The target is a bacterial DUF5615 domain-containing protein.

Target sequence: MSLKLDENLDVRLVSMLRDEGFDVDTVRDEGLSGSSDEVIYQVCRDSRRVLVTLDLDFANPVRYPPEPTEGIVVVRVPRPLLGLIRATLLDALPEIKSGPLKGSLWIVEPGRIRVHEHRKGNGEEESE

Starting minibinder sequence: QLKPITLNVKKKEGMKVYKAIKKILPKGSDKRDILFEKDENGKPYTVIEFEADGYLISLILRN

Predicted starting complex, target first:
Amino acid sequence: MSLKLDENLDVRLVSMLRDEGFDVDTVRDEGLSGSSDEVIYQVCRDSRRVLVTLDLDFANPVRYPPEPTEGIVVVRVPRPLLGLIRATLLDALPEIKSGPLKGSLWIVEPGRIRVHEHRKGNGEEESE
Amino acid sequence: QLKPITLNVKKKEGMKVYKAIKKILPKGSDKRDILFEKDENGKPYTVIEFEADGYLISLILRN
């Protein structure tokens, strides 16, 4: 599974995820630091990588639709401490590995994952 | 106001049961929660929680 970590995630999380068998890329390493959220979204979509971020702006499925992506993982913790983010991700890794993440928005919190599956090709839910 | 339903499910069958229920009861939220819980002895277990056709369904995933 190929991930792209937003620049706000500590580089030590990159090592942890690589040790778990993920192919990890970062916004920072591609020279995309300071890019708009829209650019980061487009790059993840086009490079077929799951976006992993702390930025709650990516939890807006109207602005950043998950359907054309490999998945969007937003880590939401009460305080942005490395130890808490690391523990939260570690607890969620079995679910992340089993998926399916493709086309989904996942809000990963301590003790909880909220999975938002966007409906495709279902006209019964009507216009939006 | 949702009516609660709780089911005990083998952990490896959790997603199959979830998908089967959503196929039979498709009306409702397109969201599910995965909850990491502990029993009275501190043993971890997982719950898949979701809405379907006016029910709040909790699948308790056990080995």

All structures here are models, and every effect on binding is a computed estimate that no experiment has tested.

Does binding survive K22R, a swap in the binder's first helix, intact?

Prediction: Yes, it stays about the same. Neither the old lysine nor the new arginine makes a lasting contact with the target. The binder shifts its position, and its Asp30 loses a backbone hydrogen bond to target Glu117. The starting design remains the parent sequence, the best so far and the basis for the next round.

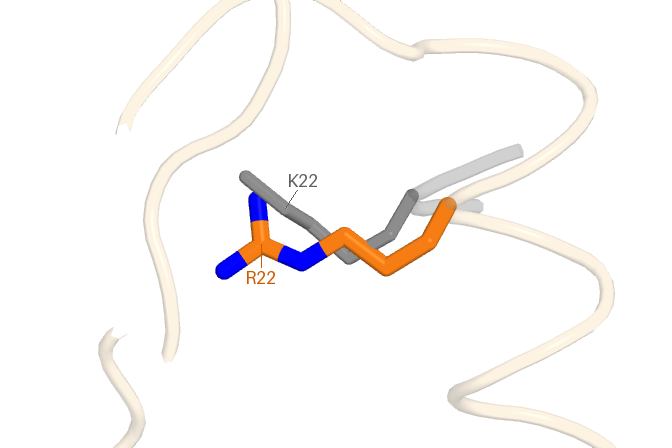
K22R, with no target residue near enough to draw; close-ups show the old side chain in gray, the new one in orange and target residues in blue. Dashes in these pictures mark polar contacts in a single prediction; the description keeps to bonds found in a majority of the models.

How would you categorise D30H+R32Y, in the binder's second strand: affinity-enhancing, affinity-reducing or affinity-neutral?

Prediction: Affinity-enhancing. Both positions keep their backbone hydrogen bonds, 30 to target Glu117 and 32 to target Val115. His30 drops the aspartate's contact with target Arg119, while Tyr32 trades a salt bridge to Glu117 for packing against it. Elsewhere, binder Tyr18 now touches and hydrogen bonds to Glu117, and binder Phe36 leaves target Asp91 and Ala92. The tyrosines gathering around Glu117 may explain the gain, though neither swap can be credited separately. Both enter the parent sequence.

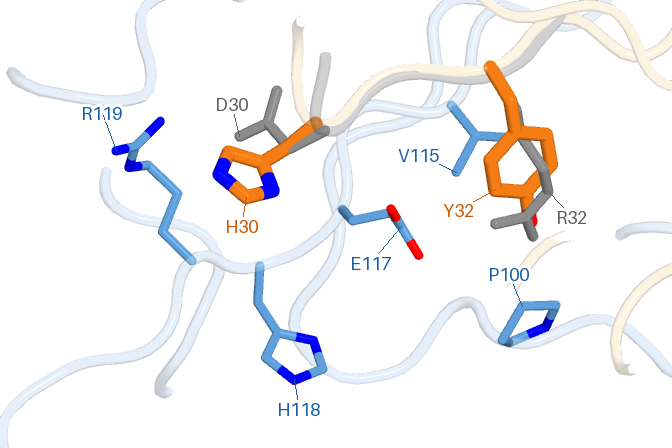
D30H+R32Y with target Pro100, Val115, Glu117, His118 and Arg119.

Which better describes the M15F variant, altered in the first helix: a stronger binder than the parent sequence, or a weaker one?

Prediction: Neither; it is expected to bind about equally. Binder Met15 has no stable partner, whereas Phe15 rests against target Pro100. Aromatic rings often suit proline, but this contact brings no clear benefit, and Met15 stays.

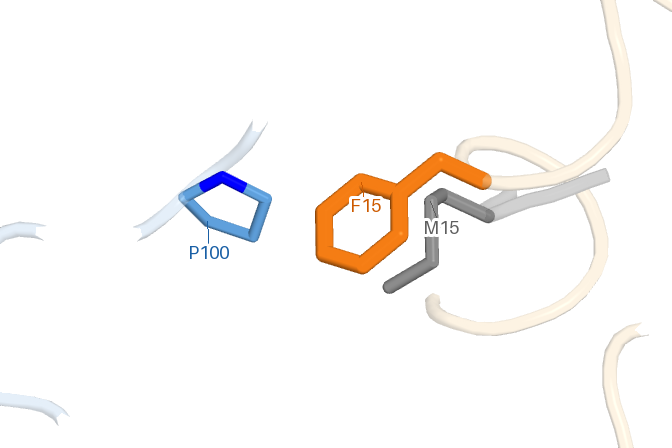
M15F beside target Pro100.

Does binding survive the strand swaps H30R+D33I intact?

Prediction: No, it weakens greatly. In the parent sequence, His30 pairs with the backbone of target Glu117, and Asp33 lies against target Arg112. The variant cannot be placed reliably on the target, so its contacts offer no explanation. Adding a positive charge and removing a negative one may be a poor match for this arginine-rich stretch of the target. Neither swap is kept.

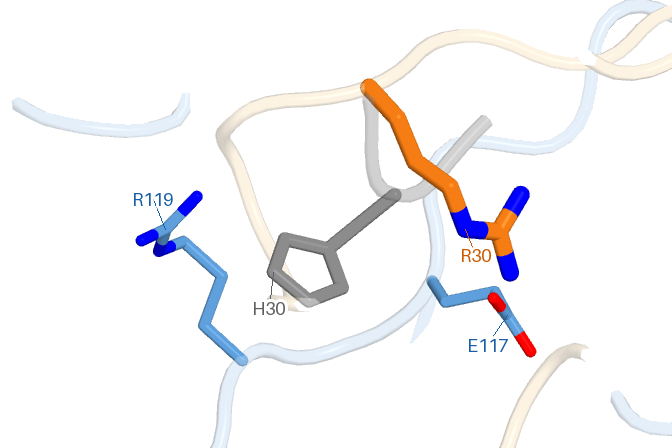
H30R, with the variant overlaid on the parent sequence's pose, near target Glu117 and Arg119.

Is H30N+Y32K, in the same strand, affinity-enhancing, affinity-reducing or affinity-neutral?

Prediction: Affinity-reducing. Binder Asn30 keeps the backbone pairing with target Glu117 and adds a hydrogen bond to that residue's main chain. Lys32 still holds target Val115, but replaces the tyrosine's packing against Glu117 with a salt bridge. Since the original Arg32 also forms that bridge, tyrosine seems to suit this site better than a positive charge, although position 30 changes in both comparisons. The parent sequence stands.

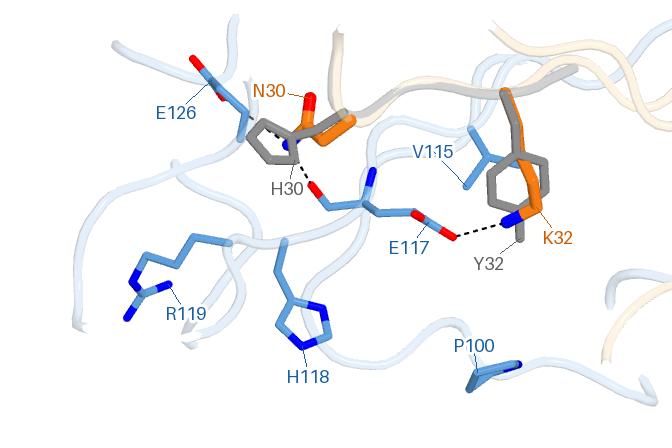
H30N+Y32K among target residues including Val115, Glu117 and Arg119.

Is the strand variant K31S+Y32F a stronger binder than the parent sequence, or a weaker one?

Prediction: A weaker one. Binder Ser31 touches target His116 as the lysine does. Phe32 keeps its backbone bond to target Val115 but no longer packs against it, and as the binder shifts, its Tyr18 lets go of target Glu117. New contacts, from binder Lys22 to target Arg119 and from binder Lys27 to target Lys120 and Glu124, apparently fail to compensate. The pair is dropped.

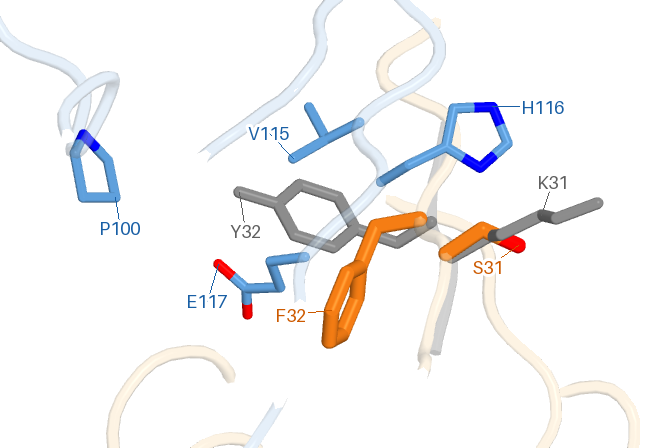
K31S+Y32F with target Pro100, Val115, His116 and Glu117.

Does binding survive L35R, farther along the strand, intact?

Prediction: No, it weakens. Binder Leu35 leans on target Arg112, whereas Arg35 only grazes it and neighbouring Gly111. Leucine can lie along an arginine's hydrocarbon stem, while another arginine probably meets repulsion. The binder gains links from Lys22 to target Glu117 and from Gly28 to target Arg119, but loses the packing of Tyr18 against Glu117 and of Ile34 against target Glu95. Leu35 stays.

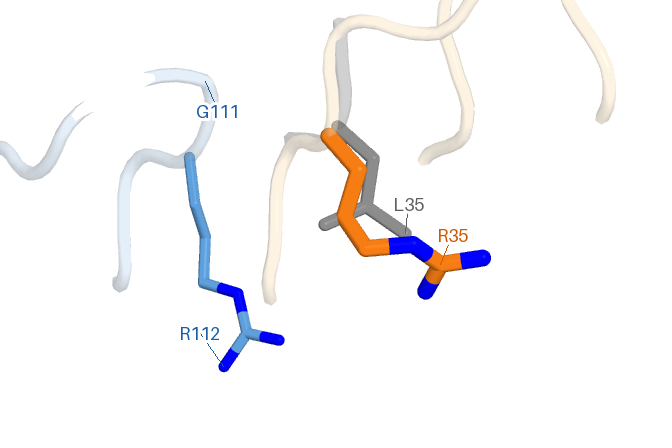
L35R beside target Gly111 and Arg112.

How would you categorise the strand swaps K31V+I34L: affinity-enhancing, affinity-reducing or affinity-neutral?

Prediction: Affinity-neutral. Binder Val31 reaches target Arg114 as well as His116. Leu34 retains the contact with target Glu95 and the backbone bond to target Ile113, but loses the packing against Ile113. In a shifted pose, binder Lys22 engages target Glu117 and Arg119, and binder Gly28 bonds to Arg119, while binder Tyr18 stops resting against Glu117. Gains and losses may cancel, and the parent sequence is unchanged.

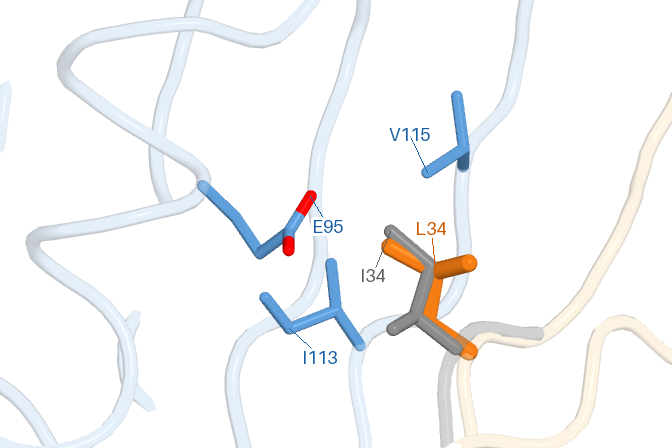
I34L with target Glu95, Ile113 and Val115.

Which better describes the helix variant K23E: a stronger binder than the parent sequence, or a weaker one?

Prediction: Neither; modelled binding is equivalent. The swap reverses a charge, but neither Lys23 nor Glu23 consistently reaches the target, which probably explains the indifference. It is not adopted in this round.

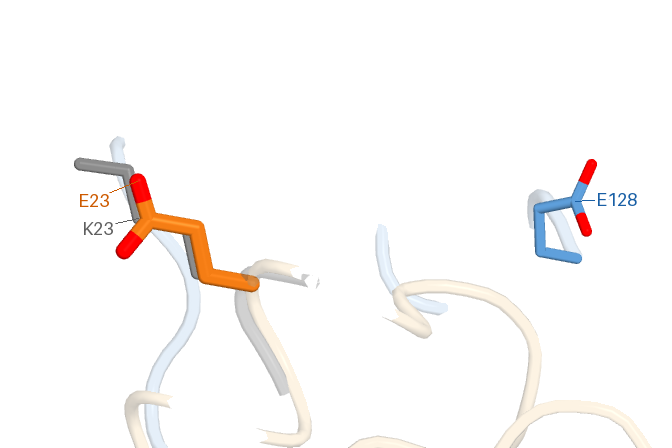
K23E with target Glu128.

Does binding survive the strand swap Y32F intact when it is made alone?

Prediction: No, it weakens sharply. Only a hydroxyl group is removed, yet the binder moves. Phe32 keeps the backbone bond to target Val115 and the contact with target Glu117, but its packing against Val115 disappears, and binder Tyr18 again parts from Glu117. New contacts, including a salt bridge from binder Lys11 to target Glu95, do not rescue it.

The hydroxyl has no identified hydrogen bond to the target, so it may act indirectly by supporting the pose. This swap could also account for the earlier decline with K31S+Y32F. Tyr32 stays.

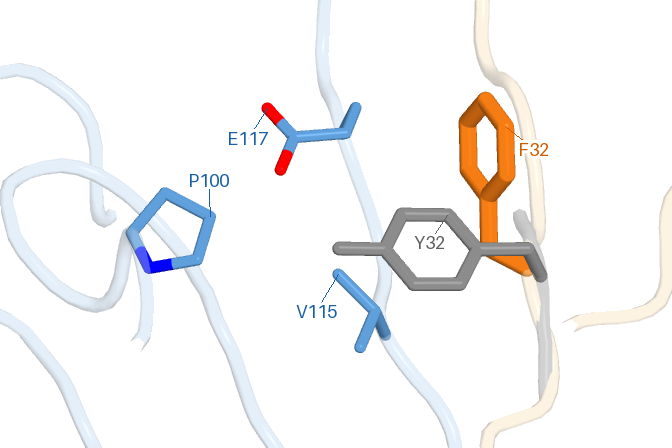
Y32F with target Pro100, Val115 and Glu117.

Is the helix swap K22R, made on the present parent sequence, affinity-enhancing, affinity-reducing or affinity-neutral?

Prediction: Affinity-enhancing. Where binder Lys22 has no lasting contact, Arg22 forms salt bridges with target Glu117 and Glu126. It also lies against target Arg119, despite their like charges, and makes a backbone hydrogen bond with it. Binder Gly28 now pairs with the backbone of Arg119 too.

The same swap is neutral in the first round, so His30 and Tyr32 appear to provide a setting in which arginine's long side chain and broad charged tip can find partners. Arg22 joins the parent sequence.

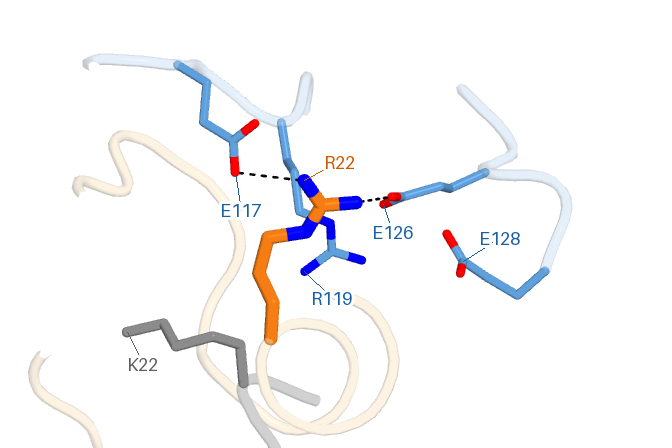
K22R with target Glu117, Arg119, Glu126 and Glu128.

Is K23E+K31S, which alters both helix and strand, a stronger binder than the parent sequence, or a weaker one?

Prediction: A stronger binder. Binder Lys23 touches target Glu128, whereas Glu23 forms a salt bridge with target Arg119. Ser31 preserves the contact with target His116, and binder Asp33 stops packing against target Arg112. With Arg22 now close to Arg119, an acid nearby plausibly eases the crowding of positive charges, but neither swap is tested alone in this background. Both are carried forward.

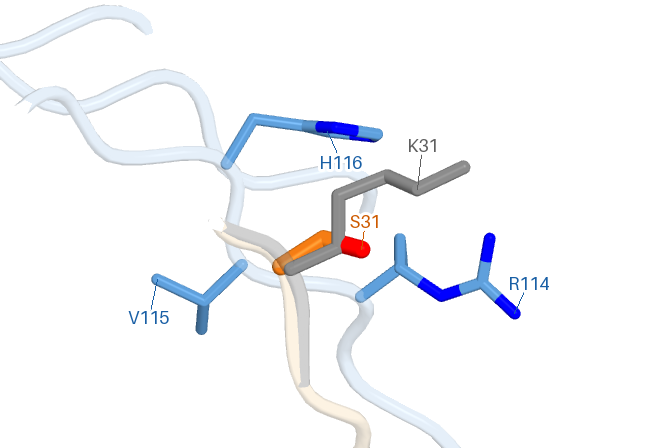
K31S with target Arg114, Val115 and His116.

Does binding survive R22K+H30D, which restores a starting residue in both helix and strand, intact?

Prediction: No, it weakens. Binder Lys22 gives up the arginine's hold on target Glu117 and Arg119. Asp30 keeps its backbone bond to Glu117 and replaces the histidine's contacts to Arg119 with a salt bridge. Meanwhile, binder Glu23 and Gly28 lose their bonds to Arg119, and binder Lys27 leaves target Lys120. The new bridge seems a poor exchange for that network, so Arg22 and His30 remain.

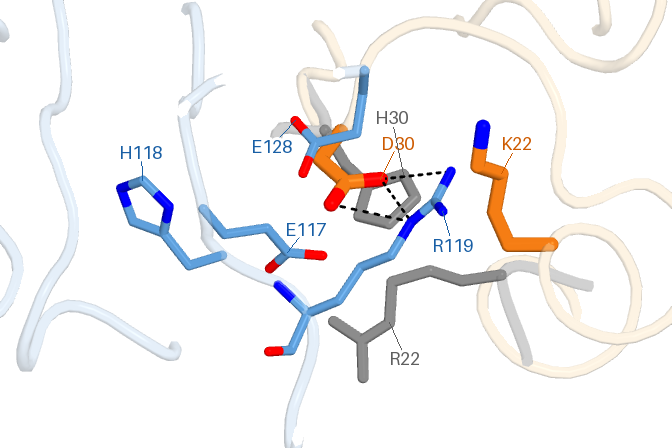
R22K+H30D with target Glu117, His118, Arg119 and Glu128.

How would you categorise the strand swap L35F: affinity-enhancing, affinity-reducing or affinity-neutral?

Prediction: Affinity-reducing. Leucine and phenylalanine both sit against target Arg112, so the contacts do not explain the drop. The rigid ring may simply fit less well. The parent sequence keeps Leu35.

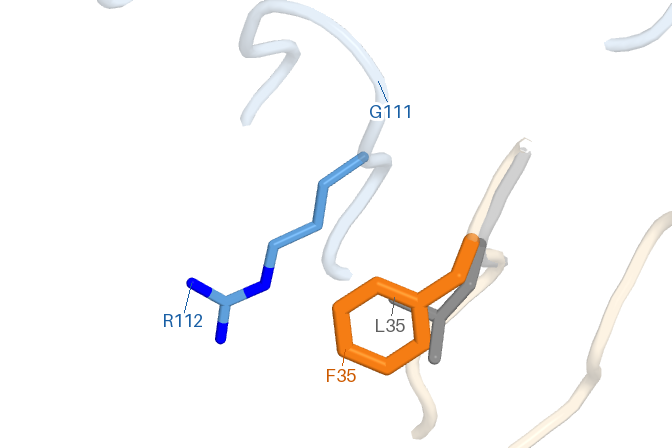
L35F beside target Gly111 and Arg112.

Which better describes the strand variant S31W+L35N: a stronger binder than the parent sequence, or a weaker one?

Prediction: A weaker one. Binder Trp31 spreads beyond target His116 onto Leu105, Ile107, Arg114 and Val115, while the polar Asn35 only brushes the leucine's partner, target Arg112. Binder Tyr18 and Arg22 now touch target Pro100, with Tyr18 losing its hydrogen bond to target Glu117 and Arg22 its packing against Glu117 and Arg119. Either swap could be responsible, and a wider footprint at one position does not ensure better predicted binding. Neither is kept.

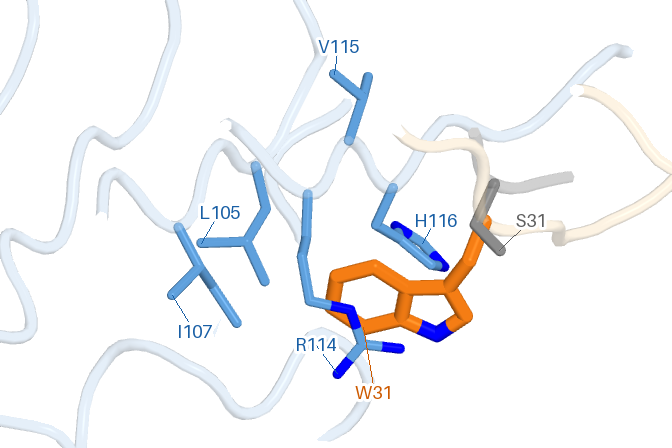
S31W with target Leu105, Ile107, Arg114, Val115 and His116.

Does binding survive D33E, in the middle of the strand, intact?

Prediction: Yes, essentially intact. Binder Asp33 forms salt bridges with target Arg112 and Arg114. The longer Glu33 touches both but bridges only to Arg112, and binder Glu23 adds packing against target Arg119. Keeping the negative charge appears to matter more than its exact reach. The parent sequence retains Asp33.

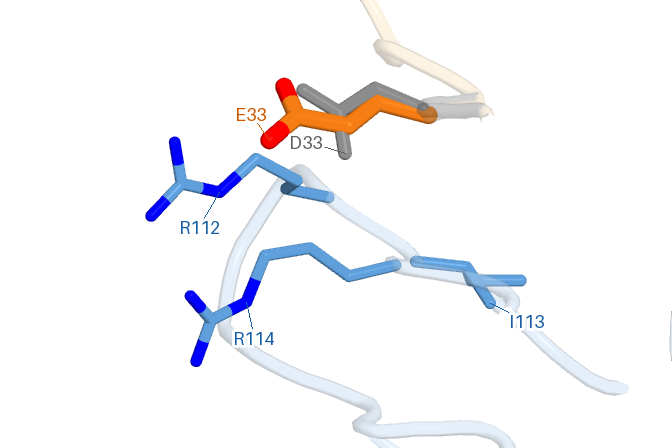
D33E with target Arg112, Ile113 and Arg114.

Is the strand swap S31E affinity-enhancing, affinity-reducing or affinity-neutral?

Prediction: Strongly affinity-reducing. Locally the chemistry looks attractive: serine merely touches target His116, while Glu31 hydrogen bonds to it and forms a salt bridge with target Arg114. However, binder Tyr18 loses its bond to target Glu117, binder Arg22 loses its packing against target Glu117 and Arg119, and both contact target Pro100. The Trp31 variant shows the same pattern, suggesting that extra grip here can come at the helix's expense. Ser31 stays.

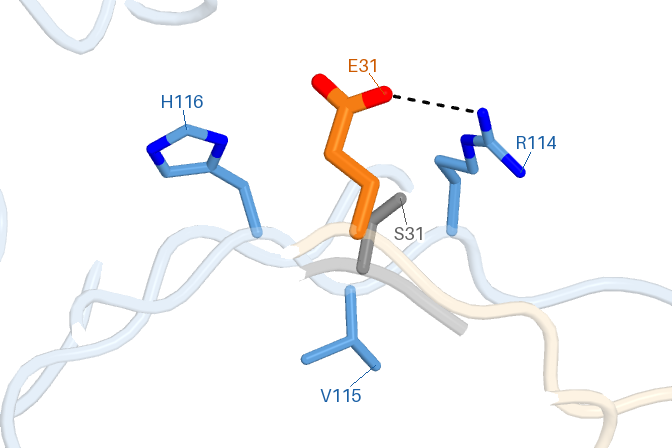
S31E with target Arg114, Val115 and His116.

Is the helix variant M15A+Y18G a stronger binder than the parent sequence, or a weaker one?

Prediction: A much weaker one. Binder Met15 only skims target Pro100 and Tyr18 hydrogen bonds to target Glu117, while neither replacement holds any contact. Binder Arg22 also loses its packing, and binder Glu23 its salt bridge to target Arg119. Losing the tyrosine is a plausible cause, and glycine tends to loosen helices, but the swaps are not tested separately. Both are discarded.

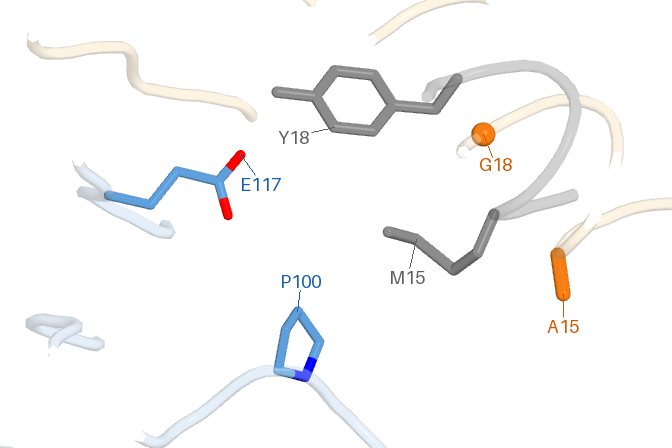
M15A+Y18G with target Pro100 and Glu117.

The best design overall carries K22R+K23E+D30H+K31S+R32Y. Its interface is modelled with confidence, and it is predicted to bind far better than the starting design.

Final sequence: QLKPITLNVKKKEGMKVYKAIREILPKGSHSYDILFEKDENGKPYTVIEFEADGYLISLILRN

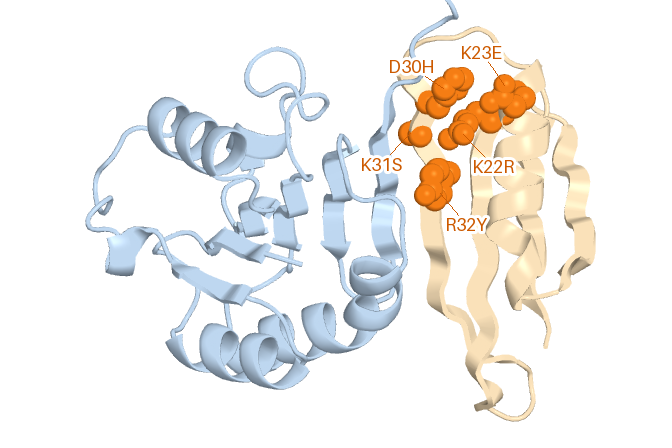
The final complex, with the target in pale blue, the binder in pale orange and side chains that differ from the start as orange spheres.

The predictions favor a binder that runs a strand alongside the target, pairing the backbones of its Gly28, His30, Tyr32, Ile34 and Phe36 with target Arg119, Glu117, Val115, Ile113 and Gly111, respectively. On that strand they favor tyrosine at 32, hydroxyl included, an acid at 33 facing target Arg112 and Arg114, and leucine at 35. Hydrophobic side chains at 34 and 36 lie against target Glu95. Histidine at 30 and a small serine at 31 belong to the best combination, though their separate contributions are uncertain.

On the binder's helix, the predictions favor a network around target Glu117 and Arg119: a hydrogen-bonding tyrosine at 18, arginine at 22 once His30 and Tyr32 are present, and glutamate beside it at 23. They argue against phenylalanine at 32, arginine or phenylalanine at 35 and glutamate at 31, and, from paired swaps only, against tryptophan at 31 or stripping the side chains at 15 and 18. Preserving this network generally does more for predicted binding than adding a new contact at its expense.